# Antibody Fv variants against a PaaI family thioesterase

Target, a PaaI family thioesterase from Hyphomicrobiales: MNQHEQLADVTGLEFLQQMIDQEILAPMARTLGFRMVEVADGFARFEGRLTEDHFNPAGVGHGGYAATILDSALGCAVQTKLPKGTPYGTVELKVNHIRPILPECGLLTATATAIHVGRRMGTSEGRLVDENGKLLAHGSTTCMIY

Starting Fv: VH: EVQLQQSGPELVQPGASVKISCKTSGYTFTDYRMHWVKQSHGKSLEWIGGIRPSNDKTSYKQSFKDKATLTVDKSSSTAYMELNSLTSEDSAVYYCATRHGAYWGQGTLVTVSA VL: DILLTQSPAILSVSPGERVSFSCRASQSIDLSLHWFQQRINGSPRLLIEYATLLFSGIPSRFSGSGSGTDFTLTINSVESEDIADYYCQQLDEDPLTFGSGTKLEIK

A model of the two together, with the target as the first chain:
Amino acid sequence: MNQHEQLADVTGLEFLQQMIDQEILAPMARTLGFRMVEVADGFARFEGRLTEDHFNPAGVGHGGYAATILDSALGCAVQTKLPKGTPYGTVELKVNHIRPILPECGLLTATATAIHVGRRMGTSEGRLVDENGKLLAHGSTTCMIY
Amino acid sequence: EVQLQQSGPELVQPGASVKISCKTSGYTFTDYRMHWVKQSHGKSLEWIGGIRPSNDKTSYKQSFKDKATLTVDKSSSTAYMELNSLTSEDSAVYYCATRHGAYWGQGTLVTVSA
Amino acid sequence: DILLTQSPAILSVSPGERVSFSCRASQSIDLSLHWFQQRINGSPRLLIEYATLLFSGIPSRFSGSGSGTDFTLTINSVESEDIADYYCQQLDEDPLTFGSGTKLEIK
Repeated sequence: MNQHEQLADVTGLEFLQQMIDQEILAPMARTLGFRMVEVADGFARFEGRLTEDHFNPAGVGHGGYAATILDSALGCAVQTKLPKGTPYGTVELKVNHIRPILPECGLLTATATAIHVGRRMGTSEGRLVDENGKLLAHGSTTCMIY
Repeated sequence: EVQLQQSGPELVQPGASVKISCKTSGYTFTDYRMHWVKQSHGKSLEWIGGIRPSNDKTSYKQSFKDKATLTVDKSSSTAYMELNSLTSEDSAVYYCATRHGAYWGQGTLVTVSA
Repeated sequence: DILLTQSPAILSVSPGERVSFSCRASQSIDLSLHWFQQRINGSPRLLIEYATLLFSGIPSRFSGSGSGTDFTLTINSVESEDIADYYCQQLDEDPLTFGSGTKLEIK
């Protein structure tokens, strides 16, 4: 089913829940090895693990990995609030990197909550944490709703 | 649905040991650290320690290092806490919790007869 | 160890009022603070994760704010089901620690 058919038939929340139920990964999630594990009204959670393919030249997790998993959670949190047939796109992503991401961080969890979703714009905020709940990064996004 | 089901209440004598179980379902047991928390009557919550099921790595609050032993059985998705050398100060409700406090067991009352 | 100081110990409000709970950390913990509700004879229930993120399934009348050392939980219109003890917890470093709690009473 193509993206236009899927958006027309279901709400944003229904679409994302179907992806979880059917174990469908978005292409970027498949590429970087993280996955969406929970969605609810205004809420999304993603999980991933650091591998050597995510390292920067110094042998620590690349900031782009954190930014990408957060971008996914932040965007999906907005998407859960969208009615049928409502496309959106990210206009701004801000990420503050708090701690280096290391192999001993274990399972990484990105959680995002919608702040406001109006007719033309949606915003959300999120956190990336390690297996012990220590904060690795946090961020926010602004999405345009078409 | 995530569930953490703890073993039932214990009435024990001073000096004895007790082993509390926390059986989990509805999530991947090895993904999250399991925490144990003590709550004495009328008092706040106190973290005892945590254990990572994937590799048995433990961390304890200093005051519990000689009191509590945390273990897991991955094949049954069950976490355990053993409390040794019990005194009346160990009488409390004990909780297991996972996913950084998102999911909690129902609590296990331990009463050490005075 | 990171000390969390909650104040006041007891809050008494009328139904429909706005109420705020305070938690202060002995050192900066950035956003690494959770808020829990505990009703009588119940297990703790996660309300707010990482200072401001409303946990899945929690009513929108709950909100969290703050960062660093000073944190606030707010209920914008108290309901009778909100009668409970409220705890903050830091997750910045082991040992994890909790505040002493604030009891919410409805007059």

The site spanned several target strands and a loop containing E131, N132 and G133. Initially, the heavy chain met that loop and target E47, R49 and L107, while light CDR-L2 lay across the strands around target R127 and reached target E38 and F43.

Antibody residues are marked heavy or light, and numbering is sequential along each chain. All structures were modelled, and every effect on binding was computed from those models rather than measured.

## Heavy R to H at position 52, light T to H at 52 and L to M at 54

This variant underperformed the starting design in silico. Heavy R52 had formed a salt bridge with target E131, light T52 had hydrogen-bonded to target E125 and R127, and light L54 had been peripheral. Histidine, shorter and mostly neutral, may have replaced arginine poorly, but the variant could not be placed reliably, and no change was isolated. The start remained the incumbent, the best design so far.

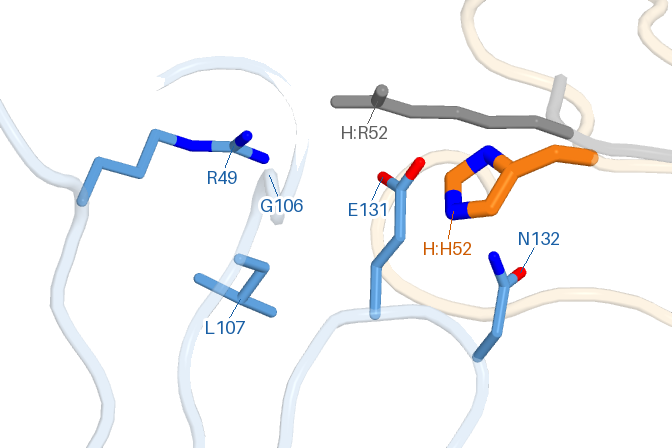
Heavy R to H at position 52 near target E131 and N132, with the old side chain gray, the new one orange and target residues blue. The close-ups each come from a single predicted structure, whose polar contacts are dashed; a bond that most other predictions lack is treated as absent in the text.

## Light S to V at position 56

Computed binding went down, and the change was dropped. In CDR-L2, serine had hydrogen-bonded to target E38 and rested against target F43. Valine's side chain cannot donate that bond, a plausible cost beside a carboxylate, although its own contacts were unresolved.

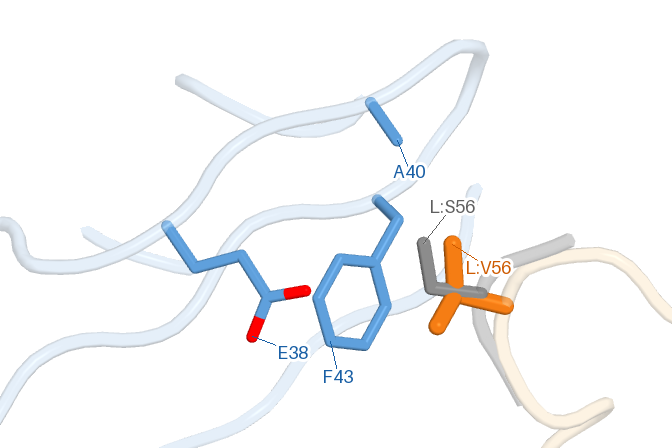
Light S to V at position 56, with target E38, A40 and F43.

## Light L to R at position 96

This change to the starting design was predicted to be strongly damaging and was not kept. The CDR-L3 leucine had made no consistent target contact, and the variant had no dependable binding geometry, so contacts did not explain the loss.

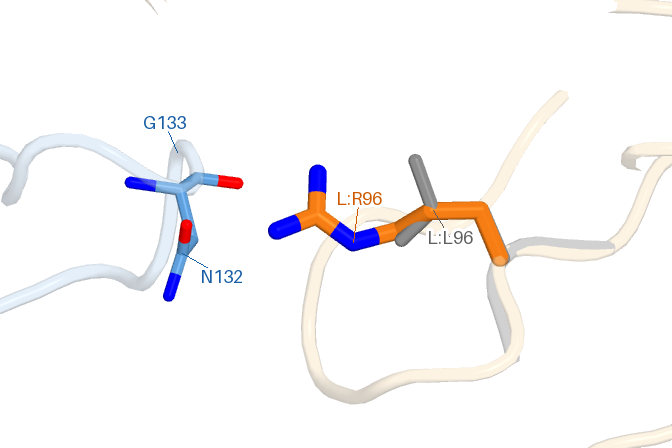
Light L to R at position 96, overlaid on the earlier design's pose, with target N132 and G133.

## Heavy D to E at position 31, light T to E at 52 and S to Y at 56

The result was a far poorer predicted binder than the incumbent. Heavy D31 had paired with target R49 while lying near the like-charged target E47, and both light residues had supplied hydrogen bonds. No reliable arrangement emerged. Light E52 may have repelled target E125, or the larger side chains may have fitted badly.

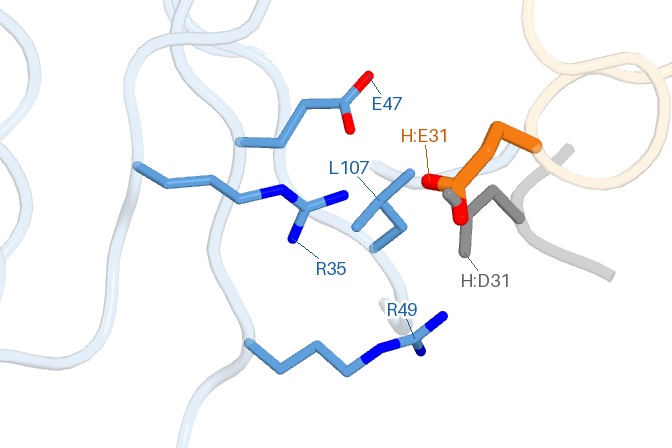
Heavy D to E at position 31, with target E47, R49 and L107.

## Light D to E at position 30, T to A at 52 and S to K at 56

This variant outperformed the start in silico and became the incumbent. Light D30 had only grazed the target, whereas the longer glutamate formed a salt bridge with target R99. Light K56 replaced serine's hydrogen bond to target E38 with a salt bridge and still lay against target F43. Light A52 gave up the hydrogen bonds to target E125 and R127.

Elsewhere, heavy R52 gained a hydrogen bond to target N132 and light D92 paired with target K134, while heavy H100 lost its bond to the target G133 backbone. The new charge pairs plausibly outweighed the losses, though no single change could be credited.

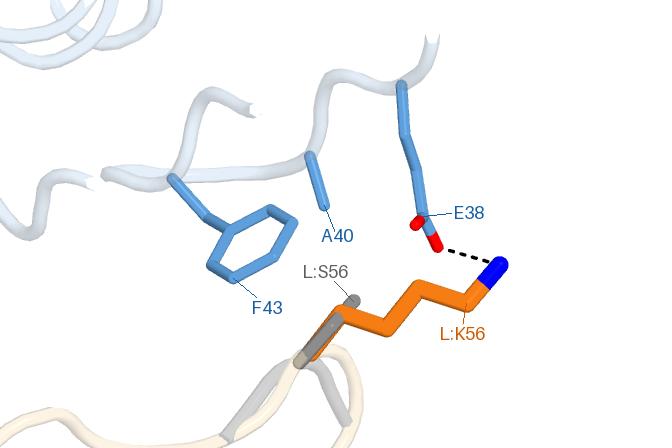
Light S to K at position 56, with target E38, A40 and F43.

## Heavy R to K at position 52 and R to G at 99, light L to G at 31

Computed binding fell sharply, leaving the incumbent in place. Heavy R52 had engaged target E131 and N132, heavy R99 had leaned on target R45 despite their like charges, and light L31 had nestled against target R127, L135 and H138. The new contacts were uncertain, but two glycines probably removed useful packing and loosened the loops.

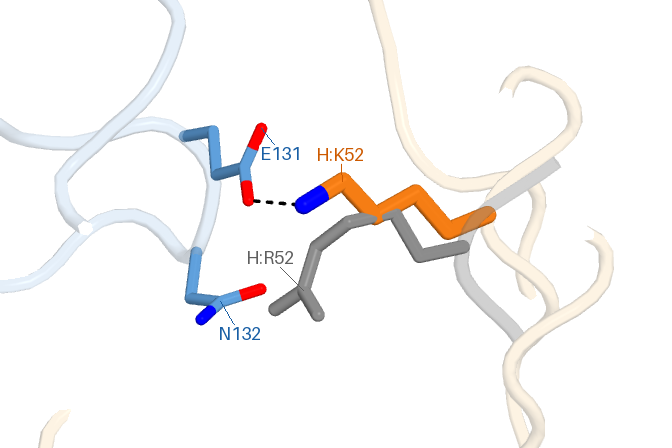
Heavy R to K at position 52, with target E131 and N132.

## Heavy R to Y at position 99, light L to F at 31 and D to L at 92

Together these changes were predicted to be very damaging. Light D92 had held target K134 through a salt bridge and a backbone hydrogen bond. Leucine could not keep the charge pair, and the aromatic rings may have crowded target R45 and R127, although no trustworthy pose was available to confirm this. The incumbent stayed.

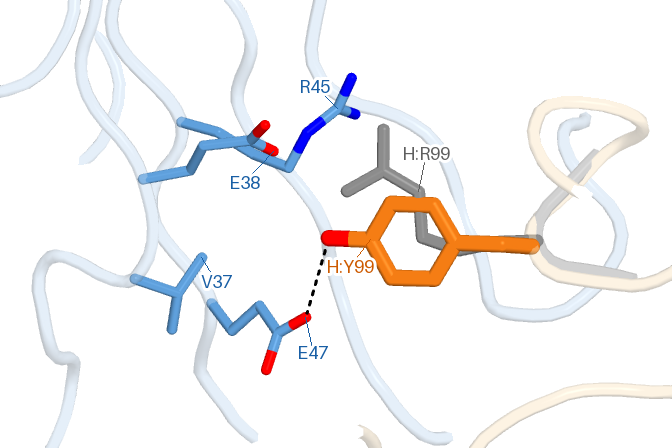
Heavy R to Y at position 99, with target E38, R45 and E47.

## Light L to R at position 96, alongside light E30, A52 and K56

On this incumbent, the change was predicted to be advantageous and was carried forward. Where leucine had lacked a stable contact, arginine hydrogen-bonded to the target N132 backbone. Heavy R52 also gained a bond to the target E131 backbone, while heavy H100 lost its packing against target G133.

The same change had been strongly unfavorable in the starting design. The three intervening light changes may have shifted the interface enough to accommodate arginine.

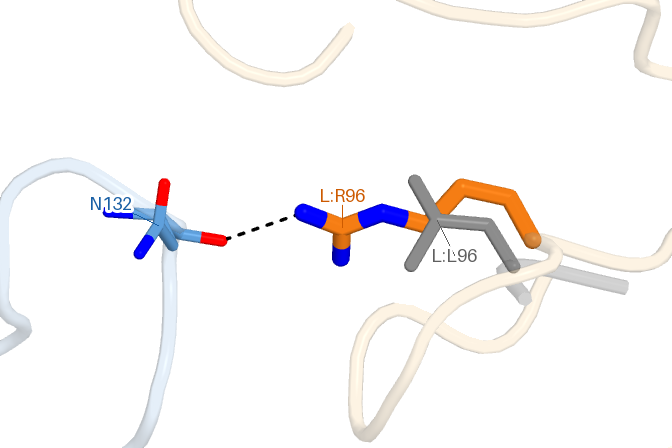
Light L to R at position 96, with target N132.

## Heavy Y to F at position 32, light E to D at 30 and A to S at 52

This variant underperformed the incumbent in silico by a wide margin. Heavy Y32, in CDR-H1, had hydrogen-bonded to target E47 and packed against target L107; phenylalanine merely brushed both. Light D30 kept the salt bridge to target R99, and light S52 restored hydrogen bonds to target E125 and R127.

Despite some further contacts gained, light E49 lost its salt bridge to target R45. That loss and the missing tyrosine hydroxyl were plausible causes, though neither was isolated.

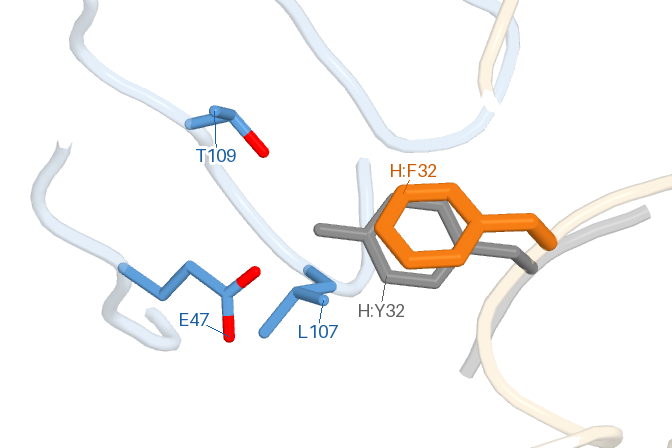
Heavy Y to F at position 32, with target E47, L107 and T109.

## Heavy G to F at position 101

Computed binding went up, making this the incumbent. Neither residue at this CDR-H3 position touched the target consistently, but neighboring heavy H100 gained packing against target E131 and G133. The benefit was probably indirect, perhaps because replacing a flexible glycine steadied the loop.

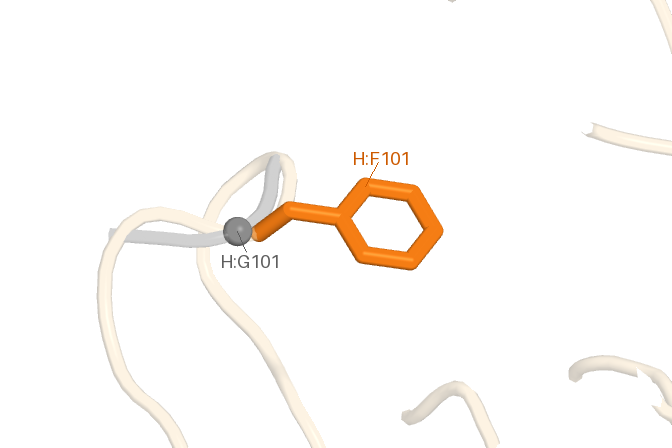
Heavy G to F at position 101, with no target residue close enough to be drawn.

## Heavy D to G at position 31 and Y to H at 103, light S to R at 32

This was a much poorer predicted binder and was set aside. Heavy D31 had contacted target R49 and L107, heavy Y103 had hydrogen-bonded to target E38, and light S32 had skimmed target L135. The variant's placement was uncertain. Losing the salt bridge to target R49, shortening heavy Y103 or adding a bulky arginine could each have contributed.

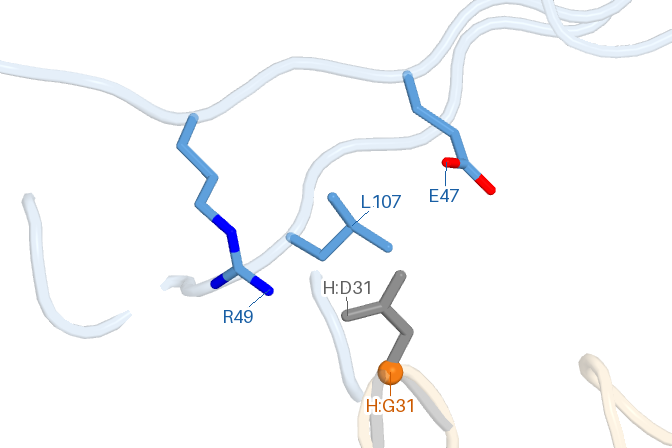
Heavy D to G at position 31, overlaid on the earlier design's pose, with target E47, R49 and L107.

## Heavy H to G at position 100

Computed binding dropped far below the incumbent's. Histidine had lain against target E131, N132 and G133, whereas glycine made no lasting contact. As a lone change, this suggested that covering the target loop mattered, though added CDR-H3 flexibility may also have hurt.

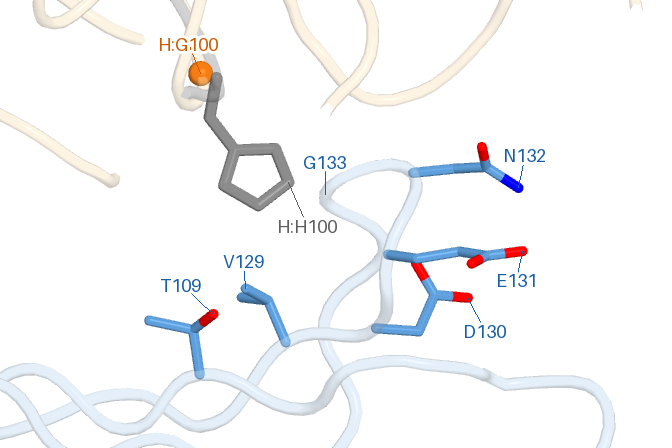
Heavy H to G at position 100, with target E131, N132 and G133.

## Heavy R to Q at positions 52 and 99, light E to Y at 30

The combination was predicted to be damaging and was not adopted. Both glutamines hydrogen-bonded to target E131, and the tyrosine made only glancing contact. These neutral residues forfeited salt bridges from heavy R52 to target E131, heavy R99 to target E47 and light E30 to target R99. Heavy D31 also lost target R49 and L107. New contacts, including light D92 pairing with target R99, apparently did not compensate.

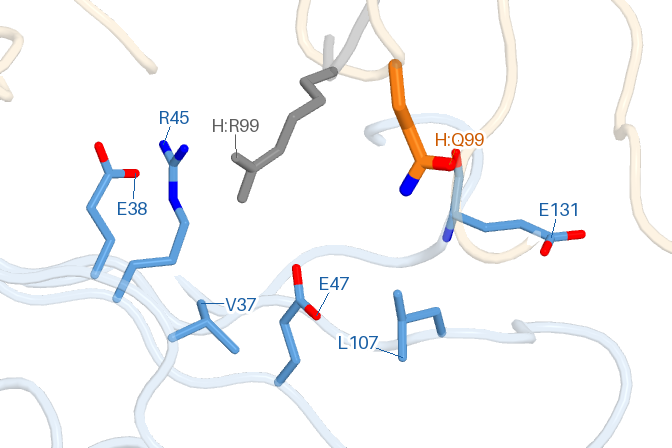
Heavy R to Q at position 99, with target R45, E47 and E131.

## Light Y to W at position 50, A to D at 52 and D to V at 92

In silico, this variant heavily underperformed the incumbent. Light Y50 had covered target R127 and V129 and hydrogen-bonded to the target G133 backbone. No convincing pose emerged. Tryptophan lacked tyrosine's hydroxyl, light D52 may have repelled target E125 where alanine had scarcely touched it, and light V92 could not form a salt bridge with target K134.

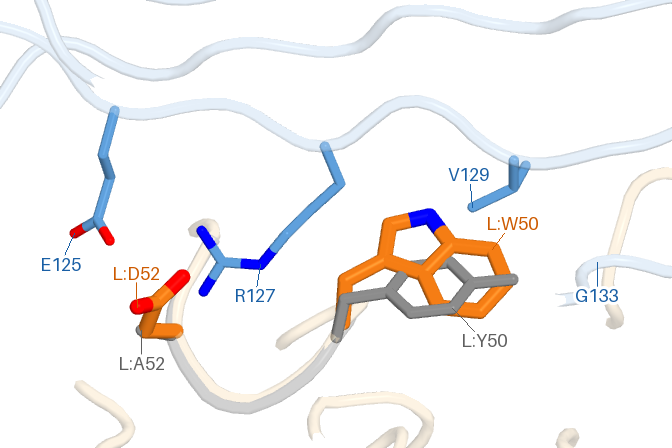
Light Y to W at position 50 and A to D at 52, overlaid on the earlier design's pose, with target E125, R127, V129 and G133.

## The resulting design and the target's preferences

The best design carried heavy G to F at position 101, with light D to E at 30, T to A at 52, S to K at 56 and L to R at 96. It was a far better predicted binder than the start, with a confidently modelled interface.

Final Fv: VH: EVQLQQSGPELVQPGASVKISCKTSGYTFTDYRMHWVKQSHGKSLEWIGGIRPSNDKTSYKQSFKDKATLTVDKSSSTAYMELNSLTSEDSAVYYCATRHFAYWGQGTLVTVSA VL: DILLTQSPAILSVSPGERVSFSCRASQSIELSLHWFQQRINGSPRLLIEYAALLFKGIPSRFSGSGSGTDFTLTINSVESEDIADYYCQQLDEDPRTFGSGTKLEIK

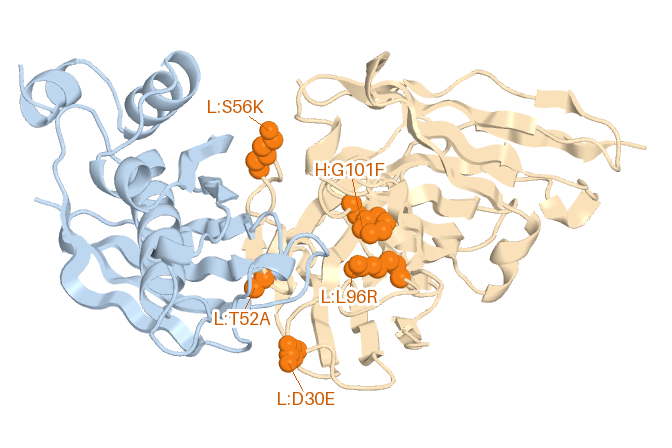
The whole final complex, with the target pale blue, the binder pale orange and side chains differing from the start as orange spheres.

The predictions favored complementary charges across the site: acidic heavy D31 and light E30, E49 and D92 faced target R49, R99, R45 and K134, respectively, while basic heavy R52, heavy R99 and light K56 faced target E131, E47 and E38. They also favored covering the target E131–G133 loop with heavy H100, apparently supported by heavy F101, and with a long hydrogen-bond donor at light 96 once the other light changes were present. Tyrosines at heavy 32 and light 50 combined hydrogen bonding with packing, and light L31 and L53 supplied nonpolar contact around target R127.

Single changes argued against glycine at heavy 100 and valine at light 56. Less conclusively, grouped changes argued against neutralizing salt bridges, removing tyrosine hydroxyls or placing an acid at light 52 beside target E125.